# Substitutions in a minibinder against a Nocardia oxidoreductase

The target was an LLM class flavin-dependent oxidoreductase from Nocardia, possibly a single domain of the protein.

Target sequence: MHALGWMDPSSPTPEWDAAQVRRVARRLGYPLIWADPSSVLGLAEQVEASGADAVILPSSAHVDAITLDRLLAVVDVECAAPRVSFARWTLFGGLHR

Starting minibinder, 63 residues: NLEELQTAFERVMIRLERYIREKAEEAGGNEEAAEAVRSGLRVRRMLTERFERQYARLKREAQ

The predicted pose of the binder on its target:
């Protein structure tokens, strides 16, 4: 059970962003592993390959809507600042209450 | 493409608006819930602005 941390490689504040991700992982009790920005795999594929239970972002600005939607098919997404939790889809689409 | 972007945005917004509504219902006298509402509204603005820029760009590229 672990979370995958991700930040936009072009972030002007990478040390601050990493600290925010680590703080959220610590608070939620996730061991943290960082996604690889140089991988040929996209973020959602790295999540699936690693078996992560969540993705932690410094903020929603670090992903676009297509990436966020793909992530939510497989994991919860936690944003640190502003702090928001996105719950993943439930099984079998329209069977969720 | 434009349809994929639109669908993704709509699904994400449904989740975010539900989160905001739930926190707003909790917010009377609860500062943590009130802060969650403010954070959710900020994220909604950020995602909407990013979506609008991407949509306009892809629409131009499809011309």
């Amino acid at each position: 059970m672990h979370a995958l941390g991700w930040m936009d490689p072009s972030s002007p504040t990478p040390e601050w962003d990493a600290a925010q991700v680590r703080r959220v992982a610590r608070r939620l009790g996730y061991p943290l592993i960082w996604a690889d920005p140089s991988s040929v795999l996209g973020l959602a594929e790295q999540v699936e390959a690693s078996g992560a239970d969540a993705v932690i972002l410094p903020s929603s600005a670090h992903v676009d809507a297509i990436t966020l939607d793909r992530l939510l098919a497989v994991v919860d997404v936690e944003c640190a600042a502003p702090r928001v939790s996105f719950a993943r889809w439930t099984l079998f689409g329209g069977l969720h209450r | 493409n434009l349809e994929e972007l639109q669908t993704a945005f709509e699904r994400v917004m449904i989740r975010l608006e539900r989160y905001i509504r739930e926190k707003a219902e909790e917010a009377g006298g609860n500062e943590e819930a009130a802060e969650a509402v403010r954070s959710g509204l900020r994220v909604r603005r950020m995602l909407t602005e990013r979506f609008e820029r991407q949509y306009a760009r892809l629409k131009r590229e499809a011309q």

The target's site comprised a largely helical stretch from S59 to L72 and a stretch from P82 to W89, where loops flank a short strand (V84, S85, F86). The binder faced it with two helices.

All structures and effects were computational predictions, with nothing measured in a laboratory. Each mutant was made from, and compared with, the current lead, initially the starting design. Substitutions always refer to the binder.

## E4A

E4A, in helix 1, was predicted to be harmless. Glutamate and alanine both only grazed target I66, so little contact was at stake. The substitution was not kept.

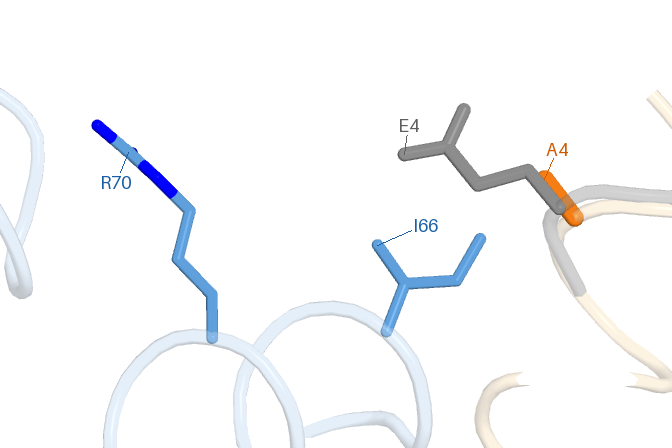
E4A near target I66 and R70, with the old side chain gray, the new one orange and target residues blue. Only one of the repeated predictions is pictured each time, with dashes for its possible hydrogen bonds; the text follows the consensus of the predictions, so the two can differ.

## F9Y and L47G

This pair was predicted to be very harmful. Binder F9 in helix 1 had rested on target A65, and L47 in helix 2 on target S60 and L68; the mutant could not be placed reliably. Glycine removes packing and loosens helices, while tyrosine adds a polar hydroxyl, so either could have been responsible.

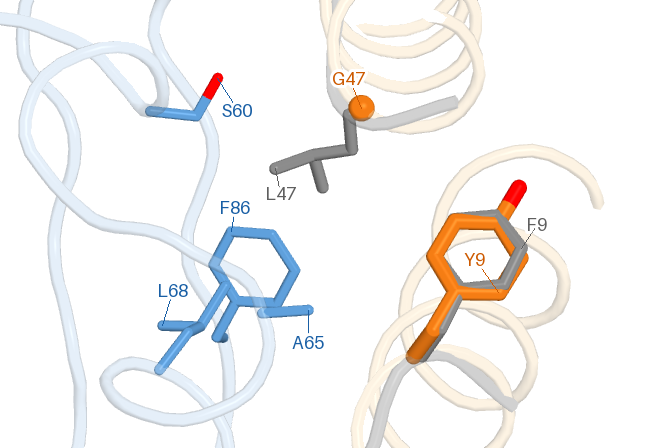
F9Y and L47G overlaid on the earlier pose, with target S60, A65, L68 and F86.

## L5I and R11P

Combining L5I and R11P in helix 1 was predicted to be severely harmful. Binder L5 had contacted target I66, while R11 had formed a salt bridge with target D69 and lain against W89. No dependable binding arrangement remained. Proline probably disrupted both helix and salt bridge, although its effect was not isolated.

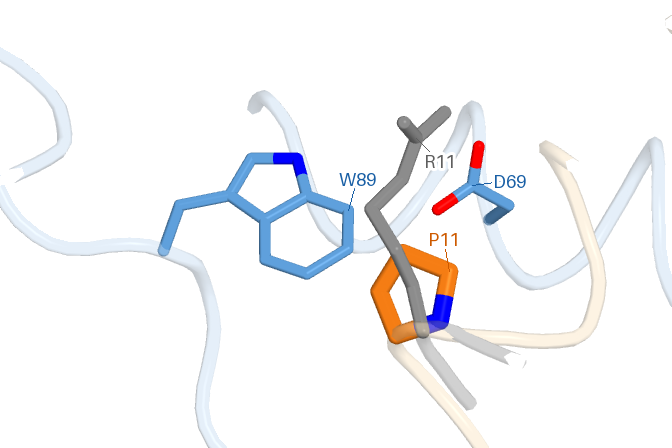
R11P superimposed on the earlier pose, beside target D69 and W89.

## S39Y

In helix 2, S39Y was predicted to be highly harmful. Serine had sat against target P82, whereas the tyrosine mutant had no well-defined placement. The aromatic ring may have been too bulky beside this loop.

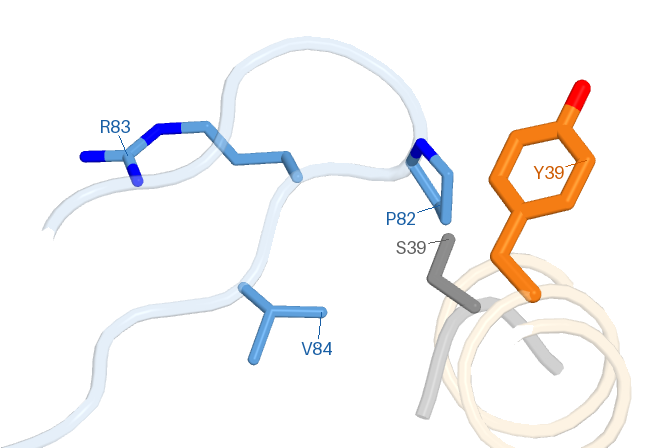
S39Y with target P82, R83 and V84.

## L16F

The prediction for L16F, in helix 1, was strongly harmful. Both side chains packed against target F86, so the contacts did not explain the loss. A rigid ring may have fitted this space less well than leucine.

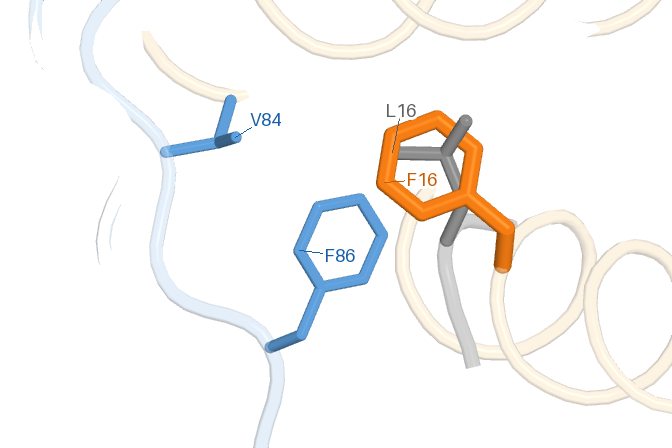
L16F beside target V84 and F86.

## A36G

A36G was predicted to be helpful, and this mutant became the current lead. Neither residue at this helix 2 position touched the target consistently. Elsewhere, binder Y19 gained contact with target S85, L47 lost contact with target S60, and Q54 lost its hydrogen bond to target D64. These shifts suggested an indirect effect but did not clearly explain the gain.

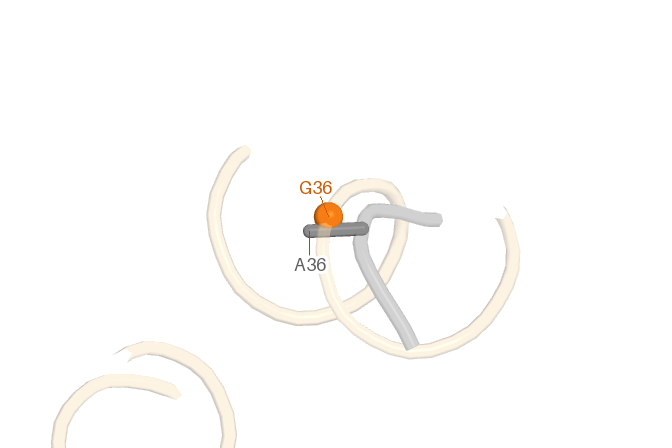
A36G, with no target residue near enough to draw.

## V43T

V43T, in helix 2, was predicted to be harmless and was not retained. Valine had contacted target P82 and V84; threonine met V84 and F86, while binder L47 regained target S60. The similar size and branching of the two side chains probably made the exchange tolerable.

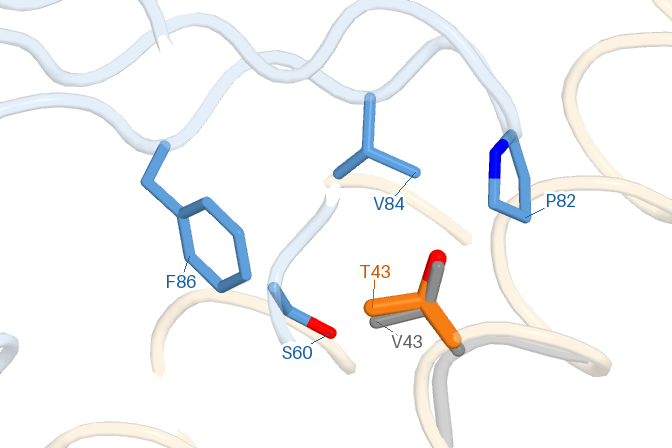
V43T among target S60, P82, V84 and F86.

## R50Q

Predicted to be helpful, R50Q joined A36G in the current lead. The helix 2 arginine had hydrogen-bonded to the backbone of target A61, whereas glutamine bonded to that of V63. Binder L47 also gained packing against target S60 and F86. The shorter, neutral side chain may have let the helix settle more snugly.

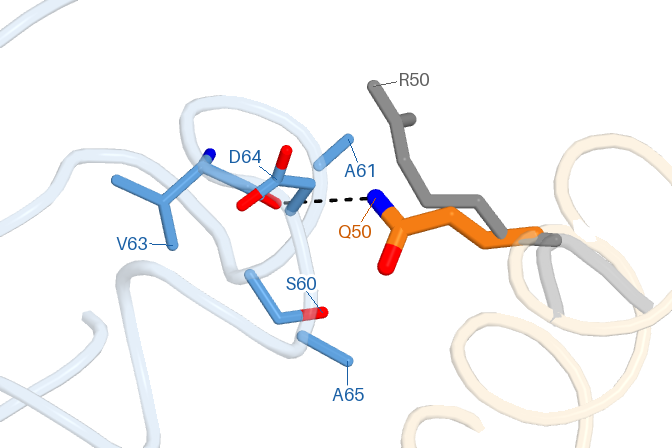
R50Q near target S60, A61, V63, D64 and A65.

## L47Q

L47Q was predicted to be harmful. Leucine's packing against target S60 and F86 gave way to a hydrogen bond with S60. Binder A8 gained contact with target A65, but Y19 lost its bond to the backbone of target R83. A polar link apparently could not replace hydrophobic contact at position 47.

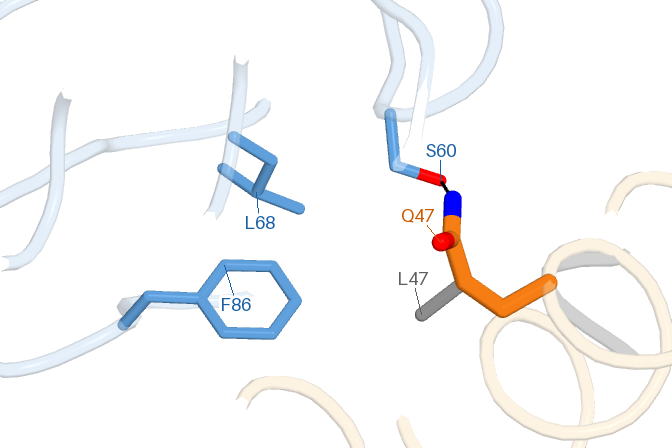
L47Q with target S60, L68 and F86.

## R15Y and Y19S

Together, these helix 1 substitutions were predicted to be harmful. On the target, R15's partners had been D69 through a salt bridge, L72 and W89 through packing, and the A87 backbone through a hydrogen bond. Tyrosine bonded to the target backbone at S85 and A87 and touched F86 and W89, but lacked the charge.

Serine at position 19 gave up the bond to target R83 and the packing on V84 and S85. Contacts also shifted at binder A8, V12, L47 and Q54. The lost salt bridge, the lost strand coverage or both could account for the decline.

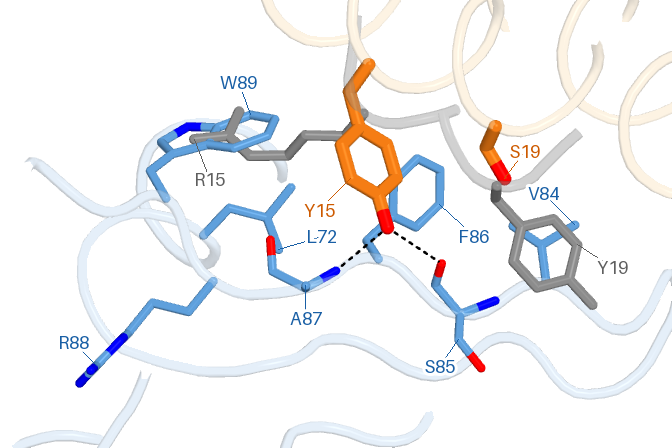
R15Y and Y19S with target L72 and V84 through W89.

## L47S

L47S was predicted to be very harmful. Leucine had lain against target S60 and F86, and with serine the binder's placement became uncertain. Taken with the glutamine and glycine mutants, this suggested that position 47 needed a substantial hydrophobic side chain.

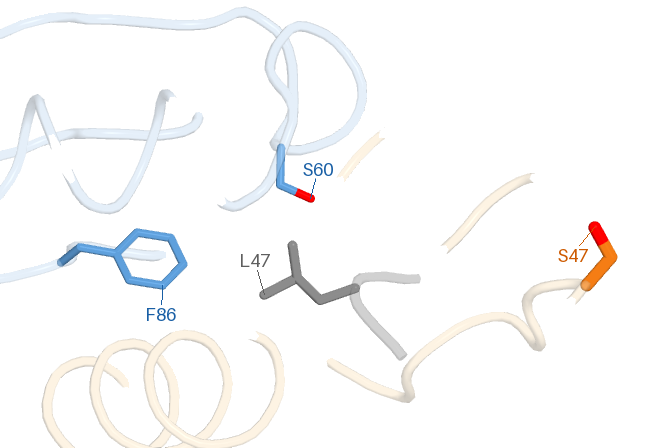
L47S overlaid on the earlier pose, near target S60 and F86.

## Y19P

A severely harmful effect was predicted for Y19P. Tyrosine had covered target V84 and S85 and bonded to the R83 backbone; proline merely brushed S85, and binder L47 lost target F86. Besides removing the ring, proline probably distorted helix 1, since it cannot donate a backbone hydrogen bond.

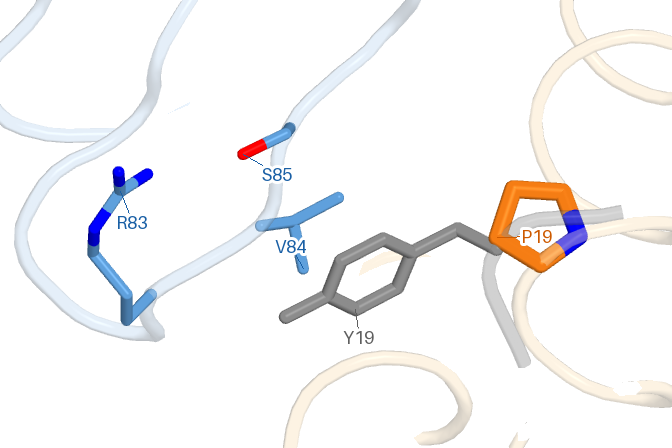
Y19P beside target R83, V84 and S85.

## V12I and Q54L

This double mutant was predicted to be highly harmful. In helix 1, isoleucine kept valine's contacts with target L68 and D69 and added A65. Position 54 in helix 2 stayed in marginal contact with target D64. However, binder Y19 lost its bond to target R83, and L47 lost target F86. The larger isoleucine may have wedged the surfaces apart, but neither substitution was tested alone.

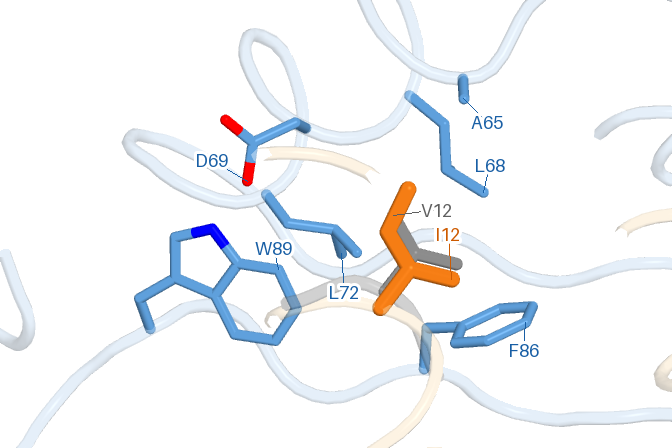
V12I among target A65, L68, D69, L72, F86 and W89.

## M46D

M46D, in helix 2, was predicted to be harmless and left the current lead unchanged. Methionine had rested on target P82, while aspartate only skimmed S60, suggesting that methionine's packing was dispensable.

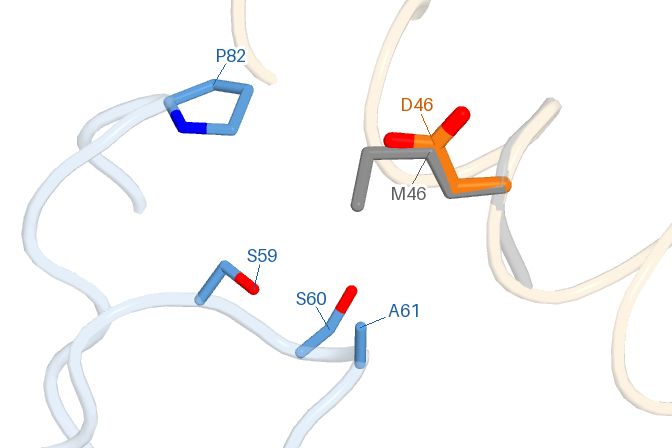
M46D near target S59, S60, A61 and P82.

## M46V

At the same position, M46V was predicted to be harmful. Valine also traded target P82 for a faint touch on S60, but here binder L47 lost target F86 as well. Because aspartate was tolerated, valine's branching close to the backbone was a likelier cause than the loss of P82.

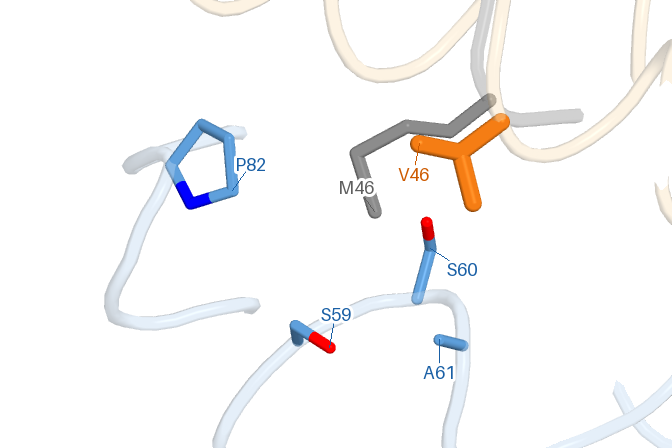
M46V near target S59, S60, A61 and P82.

## R42Q

R42Q, in helix 2, was predicted to be neutral and was not kept. Both side chains leaned on target P82, so the charge seemed unnecessary. Binder R15, Y19 and L47 lost their respective contacts with target L72, R83 and F86 without evident cost, a reason for caution in blaming such losses elsewhere.

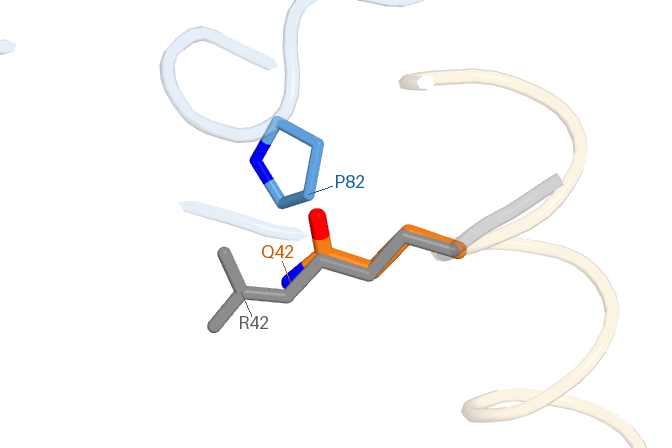
R42Q beside target P82.

## S39N and Q54D

This pair was predicted to be helpful, and both substitutions entered the current lead. Asparagine kept serine's contact with target P82 and added a hydrogen bond to the R83 backbone, as binder Y19 lost its own. Aspartate, like glutamine before it, scarcely reached target D64, and binder A8 gained target A65. The new bond was a plausible contributor, but the two effects were not separated.

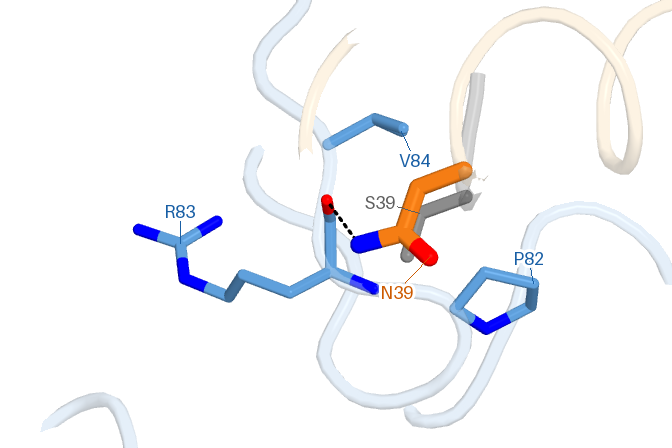
S39N with target P82, R83 and V84.

## A8W

A8W, in helix 1, was predicted to be very harmful. Alanine had nestled against target A65, I66 and D69, and the mutant yielded no reliable complex. There was probably no room for tryptophan between the closely packed helices.

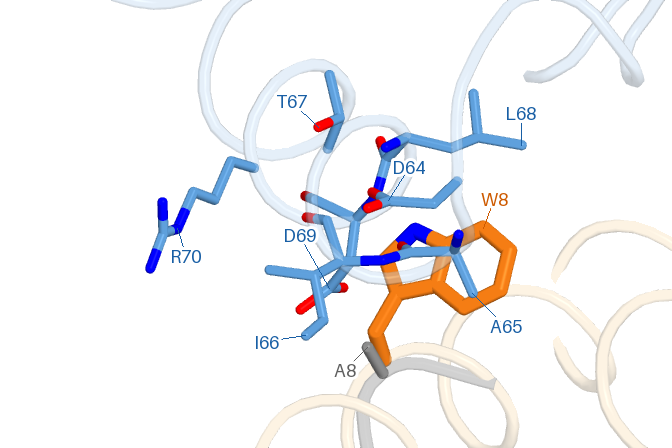
A8W superimposed on the earlier pose, with target D64 through R70.

## R42Q and M46E

Combined, R42Q and M46E were predicted to be harmless, and neither was adopted. Glutamine preserved arginine's packing against target P82, whereas glutamate retained only a trace of methionine's. This agreed with the earlier tolerance of R42Q and M46D.

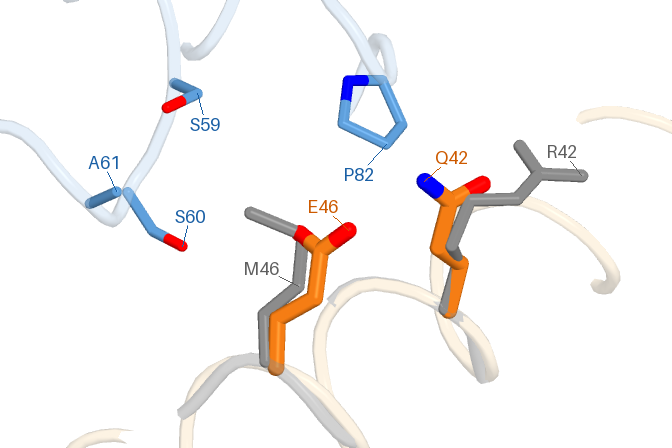
R42Q and M46E near target S59, S60, A61 and P82.

## The design with A36G, S39N, R50Q and Q54D

The best design carried these substitutions, all in helix 2. It was predicted to be far better than the start, with a confidently modelled interface.

Final sequence: NLEELQTAFERVMIRLERYIREKAEEAGGNEEAAEGVRNGLRVRRMLTEQFERDYARLKREAQ

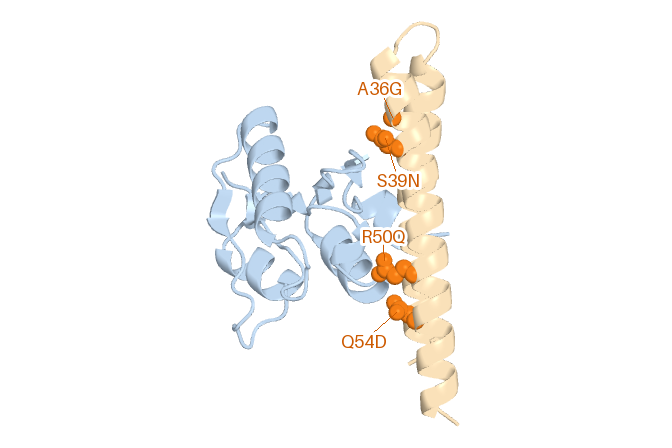
The final complex, with the target pale blue, the binder pale orange and the substituted side chains as orange spheres.

On helix 1, the predictions favored a small residue at position 8 against target A65, I66 and D69, and leucine at 16 against target F86. They also favored keeping valine at 12 by target L68, arginines at 11 and 15 around target D69 and W89, and tyrosine at 19 over the target strand, although positions 11, 12 and 15 were changed only in pairs.

On helix 2, they favored hydrophobic leucine at 47 against target S60 and F86, and neutral amides that reached the target backbone: glutamine at 50 for V63 and, alongside Q54D, asparagine at 39 for R83. Glycine at 36 helped without steady contact, while positions 42, 43 and 46 accepted the polar replacements tried.

The predictions disfavored larger aromatic residues at 8, 16 and 39, small or polar residues at 47, valine at 46, and mutants with proline in helix 1.